# Designing a minibinder against heme oxygenase

The target is heme oxygenase from Caulobacteraceae.

Target sequence: MTLRTTLRAATRQDHDRVDQLGGAFDLARQDDYQAFLLAHAAVLPALELDLDAAPAQHLPPAWPQRRRSGALAADLALLGLSPPPSTITVTLEDRATRLGALYVLEGSRLGGAILRRRLLTSQPGAPDGYLAHGEGLGHWRSFVDWLDVQTVDAAETRAAIGGARQVFGAFALAFQGAPALVR

Starting binder sequence: DEEDEDEYDDFIESDTMSEWVKVREKIRELEKKGKSEENKEELKKLEEELKELDKDFENAEIKYKLYFYF

The predicted pose of the binder on its target:
Amino acid sequence: MTLRTTLRAATRQDHDRVDQLGGAFDLARQDDYQAFLLAHAAVLPALELDLDAAPAQHLPPAWPQRRRSGALAADLALLGLSPPPSTITVTLEDRATRLGALYVLEGSRLGGAILRRRLLTSQPGAPDGYLAHGEGLGHWRSFVDWLDVQTVDAAETRAAIGGARQVFGAFALAFQGAPALVR
Amino acid sequence: DEEDEDEYDDFIESDTMSEWVKVREKIRELEKKGKSEENKEELKKLEEELKELDKDFENAEIKYKLYFYF
């Protein structure tokens, strides 16, 4: 049993809730896409800044190139939107907690191509730098290879689950508060 | 499942998305040029190619059933 398999099993409900909330955004609609990007911007940049301060050995290969905050900020600017204040209360204190947080962040890439196709079908001129970020660069595969060789004990496994749940929770909270979800 | 993630990752790392974008851009460019007989035939070819690429995305969504809304 790898840490990745354990994280997936332990956080399945957290993942399903975030996907349910995220699925309420209709990316064919400009207002929904704007709310989608704003909700991510309330979480992802602050989380990446926290991870930037971590020791390099706690981070996956090519960490600077994995960061999506710049692409997200550029999309918001092209849409005439200001970055929202951060809403995170996530605490990533150690290597193990960061492994869990990284699992959620890197896993969130998996929908990018599918969401981008949905966006561009109805909004062909929309700025899509966030959803397109890292396309073709193998970021998920190299992350999985790196994660699967991380050695963890039982306490570290619990800390990683806790870290993953905190990040899922942060996205769920941000999505729940978005204007598209309250109409 | 781990196997579904590996197969899905192979799909998204394929050329399918970049080809989809290129075909969409070519269609948009031809639509700007108007509807000559030459443009109509090329547009028809590109629309059929786009249909094939759209099927690849739809099949991946059904087969792997991975929700990706964040």

Every structure here, and every gain, loss or tie, is computed rather than measured.

## Helices 1 and 3 beside the target's arginines

How does changing the binder's glutamate 5 to lysine fare against the starting design, our first parent sequence?

It is predicted to fare worse. Glu5, in helix 1, forms salt bridges with the target's Arg4 and Arg8. Lysine still rests against Arg8, but probably replaces attraction with repulsion between positive charges.

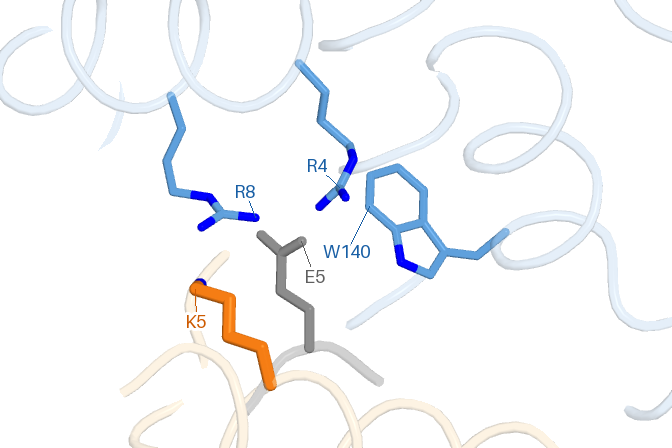
Glutamate 5 to lysine near target Arg4, Arg8 and Trp140, with the old side chain gray, the new one orange and target residues blue. Here and below, any dashes link polar atoms that lie close in one sampled model; the description keeps to bonds found in a majority of the models.

Would you keep or drop glutamate 61 to methionine?

Drop it; predicted binding suffers badly. Glu61, in helix 3, lies against the target's Ile114 and pairs with its Arg118. Methionine cannot form that salt bridge, which may matter, but the variant has no reliable modelled position to inspect.

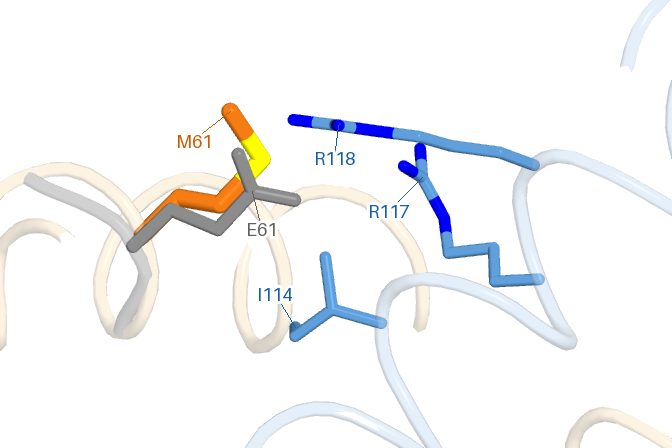
Glutamate 61 to methionine, with target Ile114, Arg117 and Arg118.

If we change glutamate 61 to arginine instead, do we lose affinity?

Yes, predicted affinity falls. A positive charge now sits beside the target's Arg118, and the binder's Asp54 and Glu58 each lose a contact with target Arg117. Both substitutions suggest that this arrangement benefits from an acid at position 61.

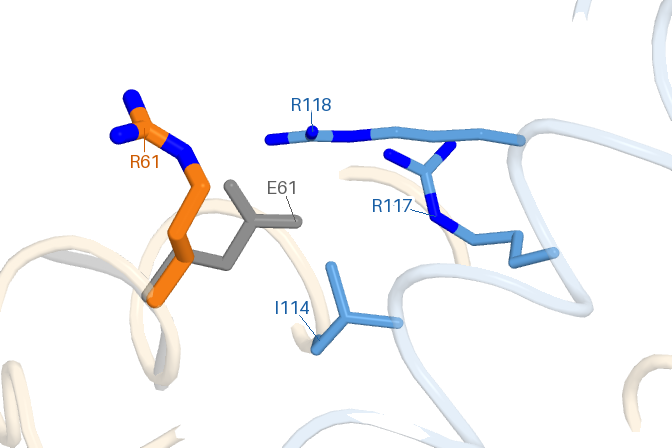
Glutamate 61 to arginine, with target Ile114, Arg117 and Arg118.

How would binding shift if the binder took on glutamate 58 to glutamine?

It is expected to weaken. Glu58, also in helix 3, forms a salt bridge with the target's Arg117, which glutamine only grazes. The two side chains have similar shapes, so the missing charge is the likely cause.

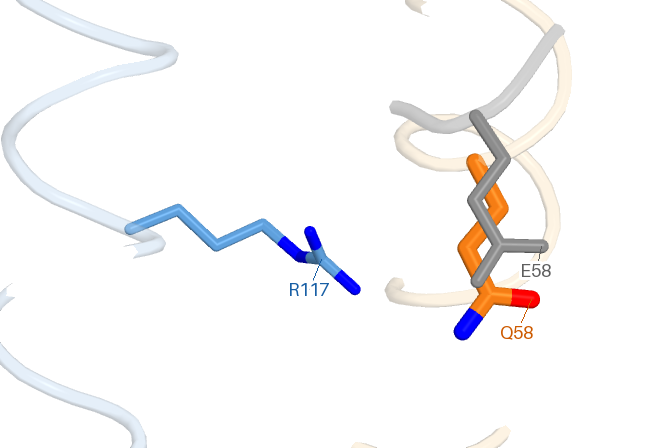
Glutamate 58 to glutamine, with target Arg117.

## The binder's ends and the helices between

Would I regret ordering aspartate 1 to serine, glutamate 2 to aspartate and tryptophan 20 to glutamate together?

Probably; predicted binding gets much worse. In the parent sequence, Asp1 hardly reaches the target, Glu2 pairs with target Arg4 and Arg8, and Trp20, in helix 2, lies on target Arg117 and Leu120. The variant cannot be placed with confidence, and this step alone does not single out a cause.

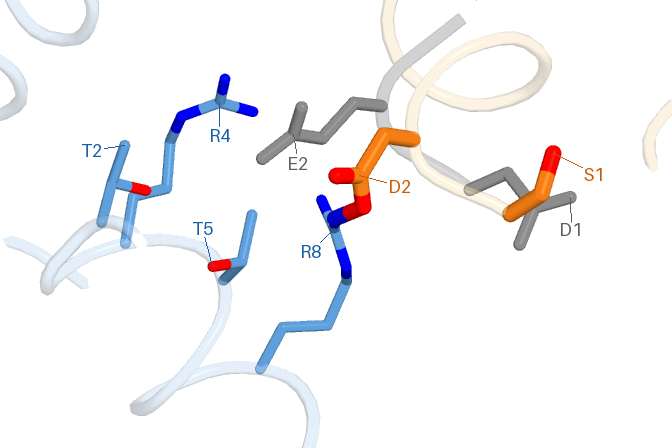
Aspartate 1 to serine and glutamate 2 to aspartate, with target Thr2, Arg4, Thr5 and Arg8.

How does combining glutamate 61 to aspartate, tyrosine 67 to phenylalanine and tyrosine 69 to methionine compare with the parent sequence?

It fares far worse in the prediction. Tyr67 and Tyr69, in the binder's tail, make backbone hydrogen bonds to the target's His15 and Asp19, respectively. Reshaping the tail or shortening the acid facing target Arg118 could each hurt, but no dependable arrangement emerges to show which does.

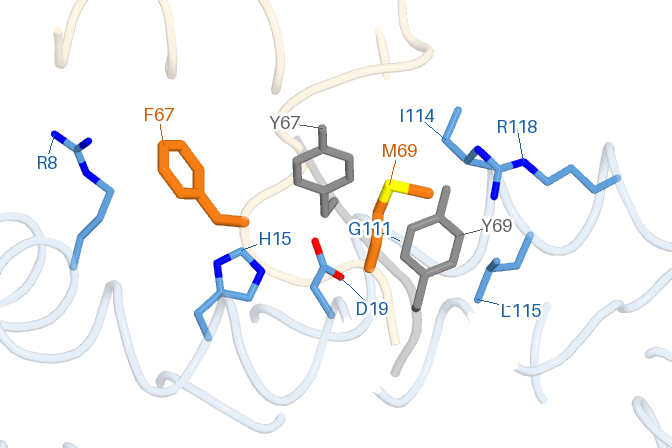
Tyrosine 67 to phenylalanine and tyrosine 69 to methionine, with target residues including His15, Asp19, Leu115 and Arg118.

Should we keep or drop the set of glutamate 2 to tyrosine, tyrosine 8 to glutamine and glutamate 61 to threonine?

Drop it; computed binding suffers. Tyr2 touches the target's Arg4 but lacks the old salt bridges. Gln8 keeps a hydrogen bond to the backbone of target Leu110 while losing contact with Ile114, and Thr61 only skims target Ile114 and Arg118. Any of these losses could contribute.

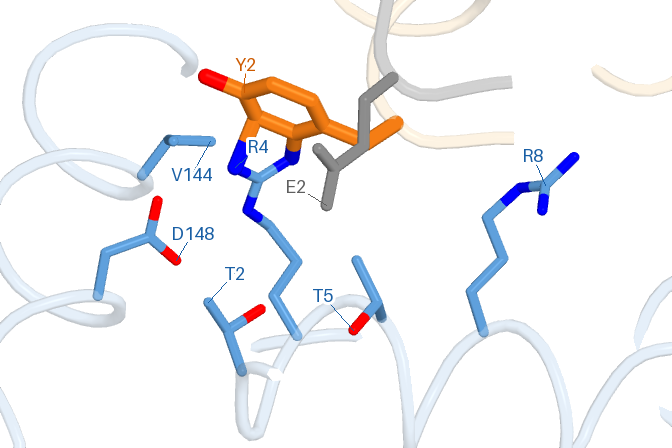
Glutamate 2 to tyrosine, with target residues including Arg4, Thr5 and Arg8.

## Helix 1 near the target's Gly136, and helix 3 near its Arg117

Does glutamate 13 to histidine cost us affinity?

Yes, affinity is predicted to fall. Glu13, in helix 1, hydrogen-bonds to the target's backbone at Gly136, Leu137 and Gly138, whereas histidine hardly reaches that stretch. The binder's Asp10 also loses its salt bridge to target Arg141, so the cost may arise beyond position 13 itself.

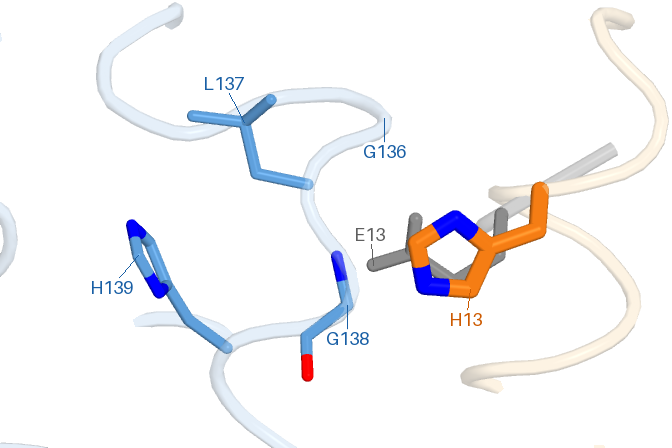
Glutamate 13 to histidine, with target Gly136, Leu137, Gly138 and His139.

What happens to binding with aspartate 54 to serine?

It would likely weaken, by the prediction. Asp54, in helix 3, lies against the target's Arg117 and pairs with its charge. Small, neutral serine scarcely meets it, and the binder's Glu58 loses its bridge too, suggesting that the two acids hold this arginine together.

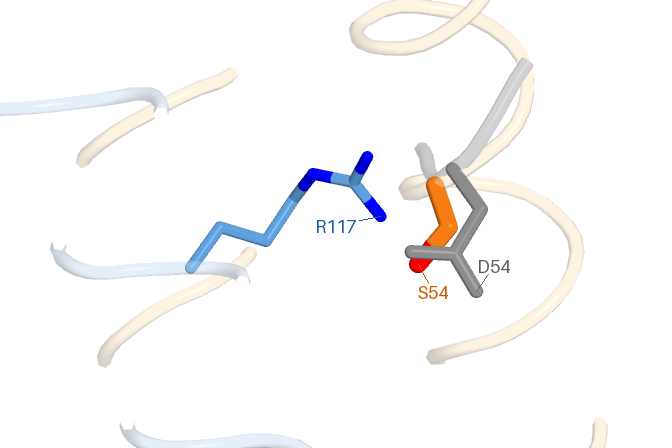
Aspartate 54 to serine, with target Arg117.

Is glutamate 13 to leucine something I'd regret ordering?

Not really; predicted binding is about unchanged, though the parent sequence stays. Leucine gives up the backbone hydrogen bonds and just brushes the target's Ala113. Meanwhile, the binder's Ser14 gains a hydrogen bond to the backbone of target Gly136, which may compensate. Glu13's bonds therefore seem dispensable, and their loss alone cannot explain the histidine result.

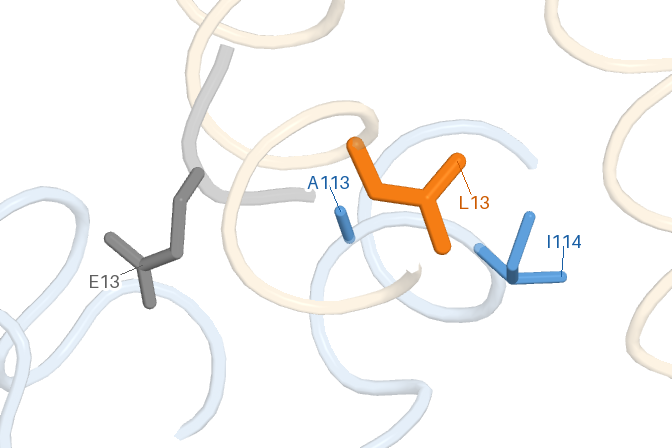
Glutamate 13 to leucine, with the old binder laid onto the new pose and target Ala113 and Ile114 shown.

## Helix 2 and the binder's ends

How does the binder fare with glutamate 2 to aspartate, arginine 28 to histidine and phenylalanine 68 to arginine?

It is predicted to fare far better, and this variant becomes the parent sequence. Asp2 keeps the salt bridge to the target's Arg8 but gives up Arg4. His28, in helix 2, settles on target Pro124, which arginine hardly reached. In the tail, Phe68 lay on target Leu110 and Ile114; Arg68 retains the Leu110 contact and adds a hydrogen bond to the backbone of target Gly107.

The binder also shifts, pairing its Glu5 with target Arg12 and its Asp6 with target Arg4. No single substitution can take the credit.

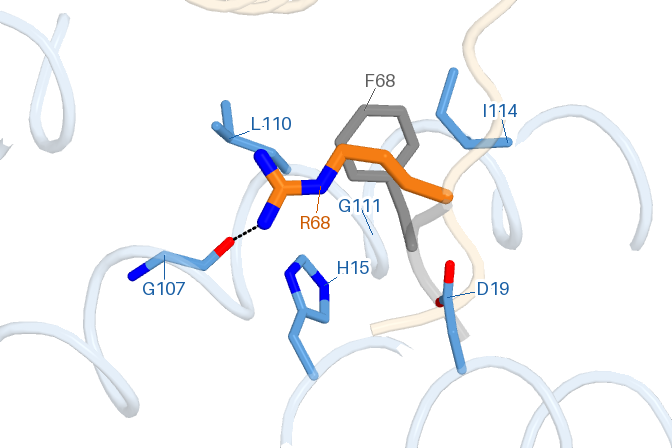
Phenylalanine 68 to arginine, with target residues including Gly107, Leu110, Gly111 and Ile114.

Would you keep or drop glutamate 25 to lysine?

Keep it; predicted binding improves, making this the new parent sequence. Glu25, in helix 2, has little contact with the target's Arg116. Lysine sits near that like charge but forms a salt bridge with target Asp128, while the binder's Val21 and Arg24 gain contacts with target Leu120 and Pro124, respectively. These gains apparently outweigh the repulsion.

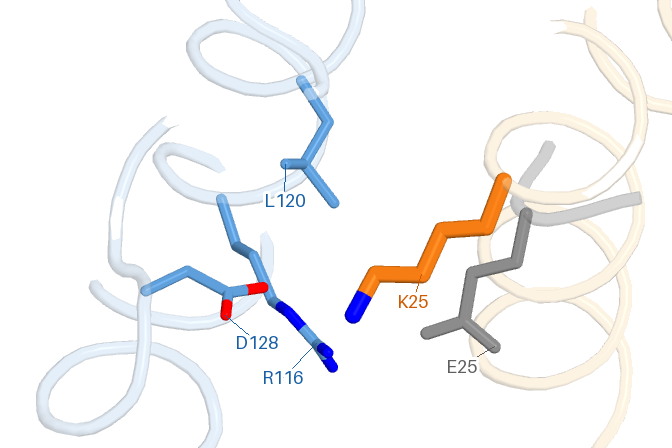
Glutamate 25 to lysine, with target Arg116, Leu120 and Asp128.

## The arginine patches and the tail

If we change phenylalanine 57 to methionine, do we lose affinity?

Yes, modelled affinity falls. Both side chains reach from helix 3 to the target's Arg117, and contacts along helix 1 are reshuffled, so the contacts offer no clear explanation. A flat aromatic ring may support arginine better than a flexible chain does.

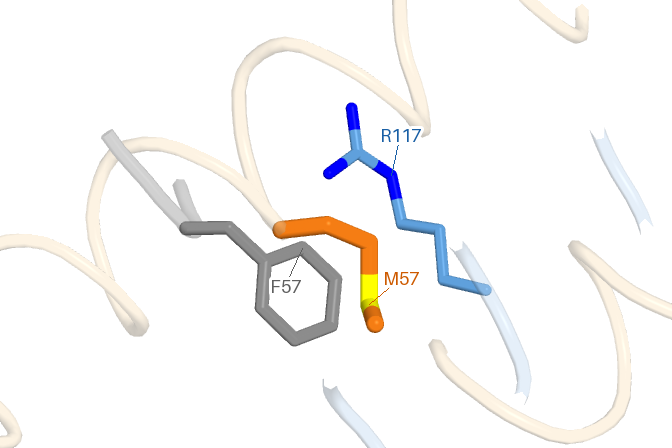
Phenylalanine 57 to methionine, with target Arg117.

How would binding respond to glutamate 5 to aspartate?

It is expected to weaken. Glu5 now bridges the target's Arg8 and Arg12, while the shorter aspartate reaches only Arg8. The binder's Asp6 also loses target Arg4. Taken with the lysine result, this suggests that position 5 needs both negative charge and length.

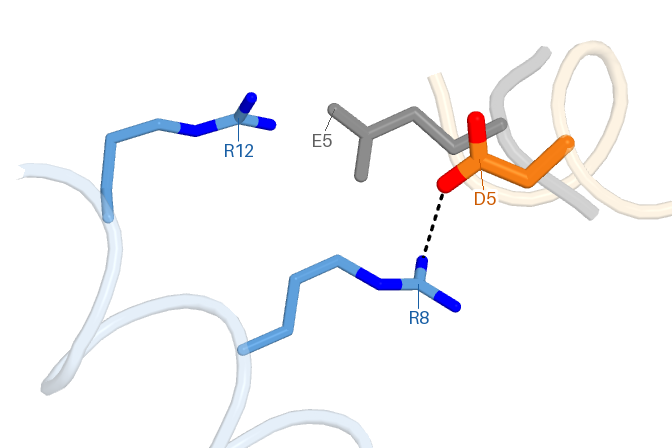
Glutamate 5 to aspartate, with target Arg8 and Arg12.

Would I regret ordering tryptophan 20 to glutamate on its own?

Probably; predicted binding gets far worse. Trp20 covers the target's Arg117, Leu120 and Thr121. Glutamate gains a salt bridge to Arg117 but leaves the other two, and the binder's Arg24 loses its hydrogen bonds to their backbone. Broad packing seems worth more here than an added charge pair, which may also explain the earlier step containing this substitution.

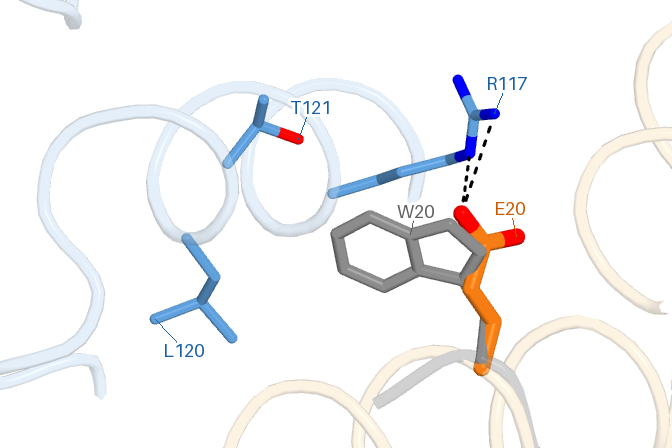
Tryptophan 20 to glutamate, with target Arg117, Leu120 and Thr121.

How do aspartate 10 to glutamate, methionine 17 to leucine and tyrosine 69 to lysine together compare with the parent sequence?

They are predicted to fare worse. Glu10 loses Asp10's salt bridge to the target's Arg141, while Leu17 rests on target Ala113 as methionine did. Tyr69 lies against target Asp19, Gly23, Leu115 and Arg118, but lysine only grazes His15 and Asp19, and the binder's neighboring Arg68 loses contacts too. A loosened tail is a plausible cause, though this step does not isolate it.

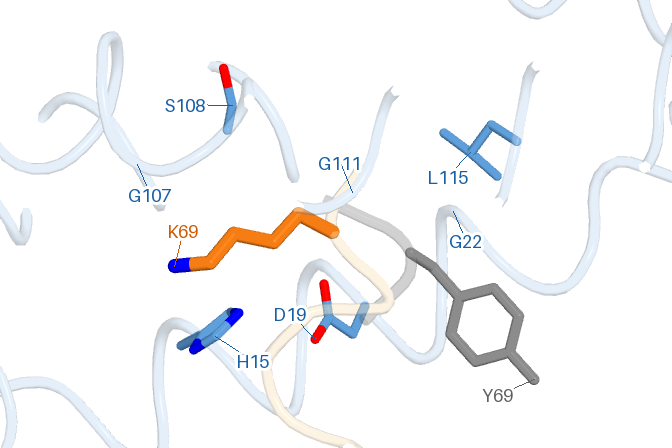
Tyrosine 69 to lysine, with target residues including His15, Asp19, Gly22 and Leu115.

## The whole interface

The best design carries glutamate 2 to aspartate, glutamate 25 to lysine, arginine 28 to histidine and phenylalanine 68 to arginine. It is predicted to bind far better than the start, with a confidently modelled interface.

Final binder sequence: DDEDEDEYDDFIESDTMSEWVKVRKKIHELEKKGKSEENKEELKKLEEELKELDKDFENAEIKYKLYRYF

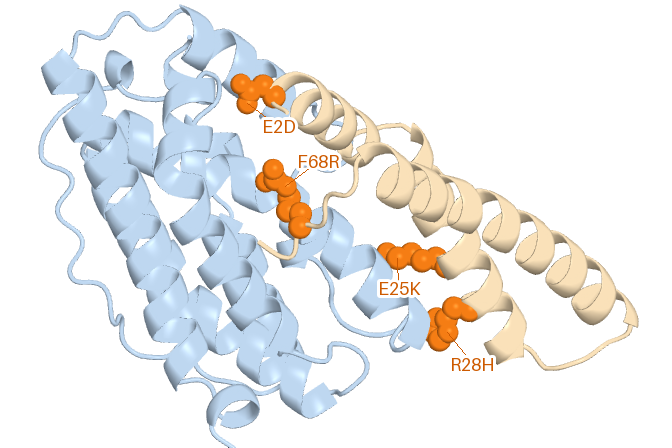
The final complex, with the target pale blue, the binder pale orange and side chains that differ from the start as orange spheres.

What does this target want from a binder?

The predictions favor acids facing its arginines. Binder Asp2, Glu5 and Asp6 meet the patch formed by target Arg4, Arg8 and Arg12, with glutamate's length preferred at position 5. Binder Asp10 pairs with target Arg141, and Asp54 with Arg117. Binder Glu58 and Glu61 matter in the starting arrangement, although neither is among the final contacts.

They also favor aromatic rings, Trp20 and Phe57, against target Arg117, and a positive side chain at position 25 to reach target Asp128. Binder His28 and Arg68 suit the final arrangement, but are tested only alongside Asp2. In the tail, Tyr69 packs broadly, and Phe70, never varied, sits among the target's Val18, Val104, Phe168, Phe171 and Phe175.

The predictions argue against positive charges at binder positions 5 and 61, neutralizing the helix 3 acids, and histidine at position 13, where leucine is tolerated. They argue strongly against trading Trp20's broad surface for a salt bridge.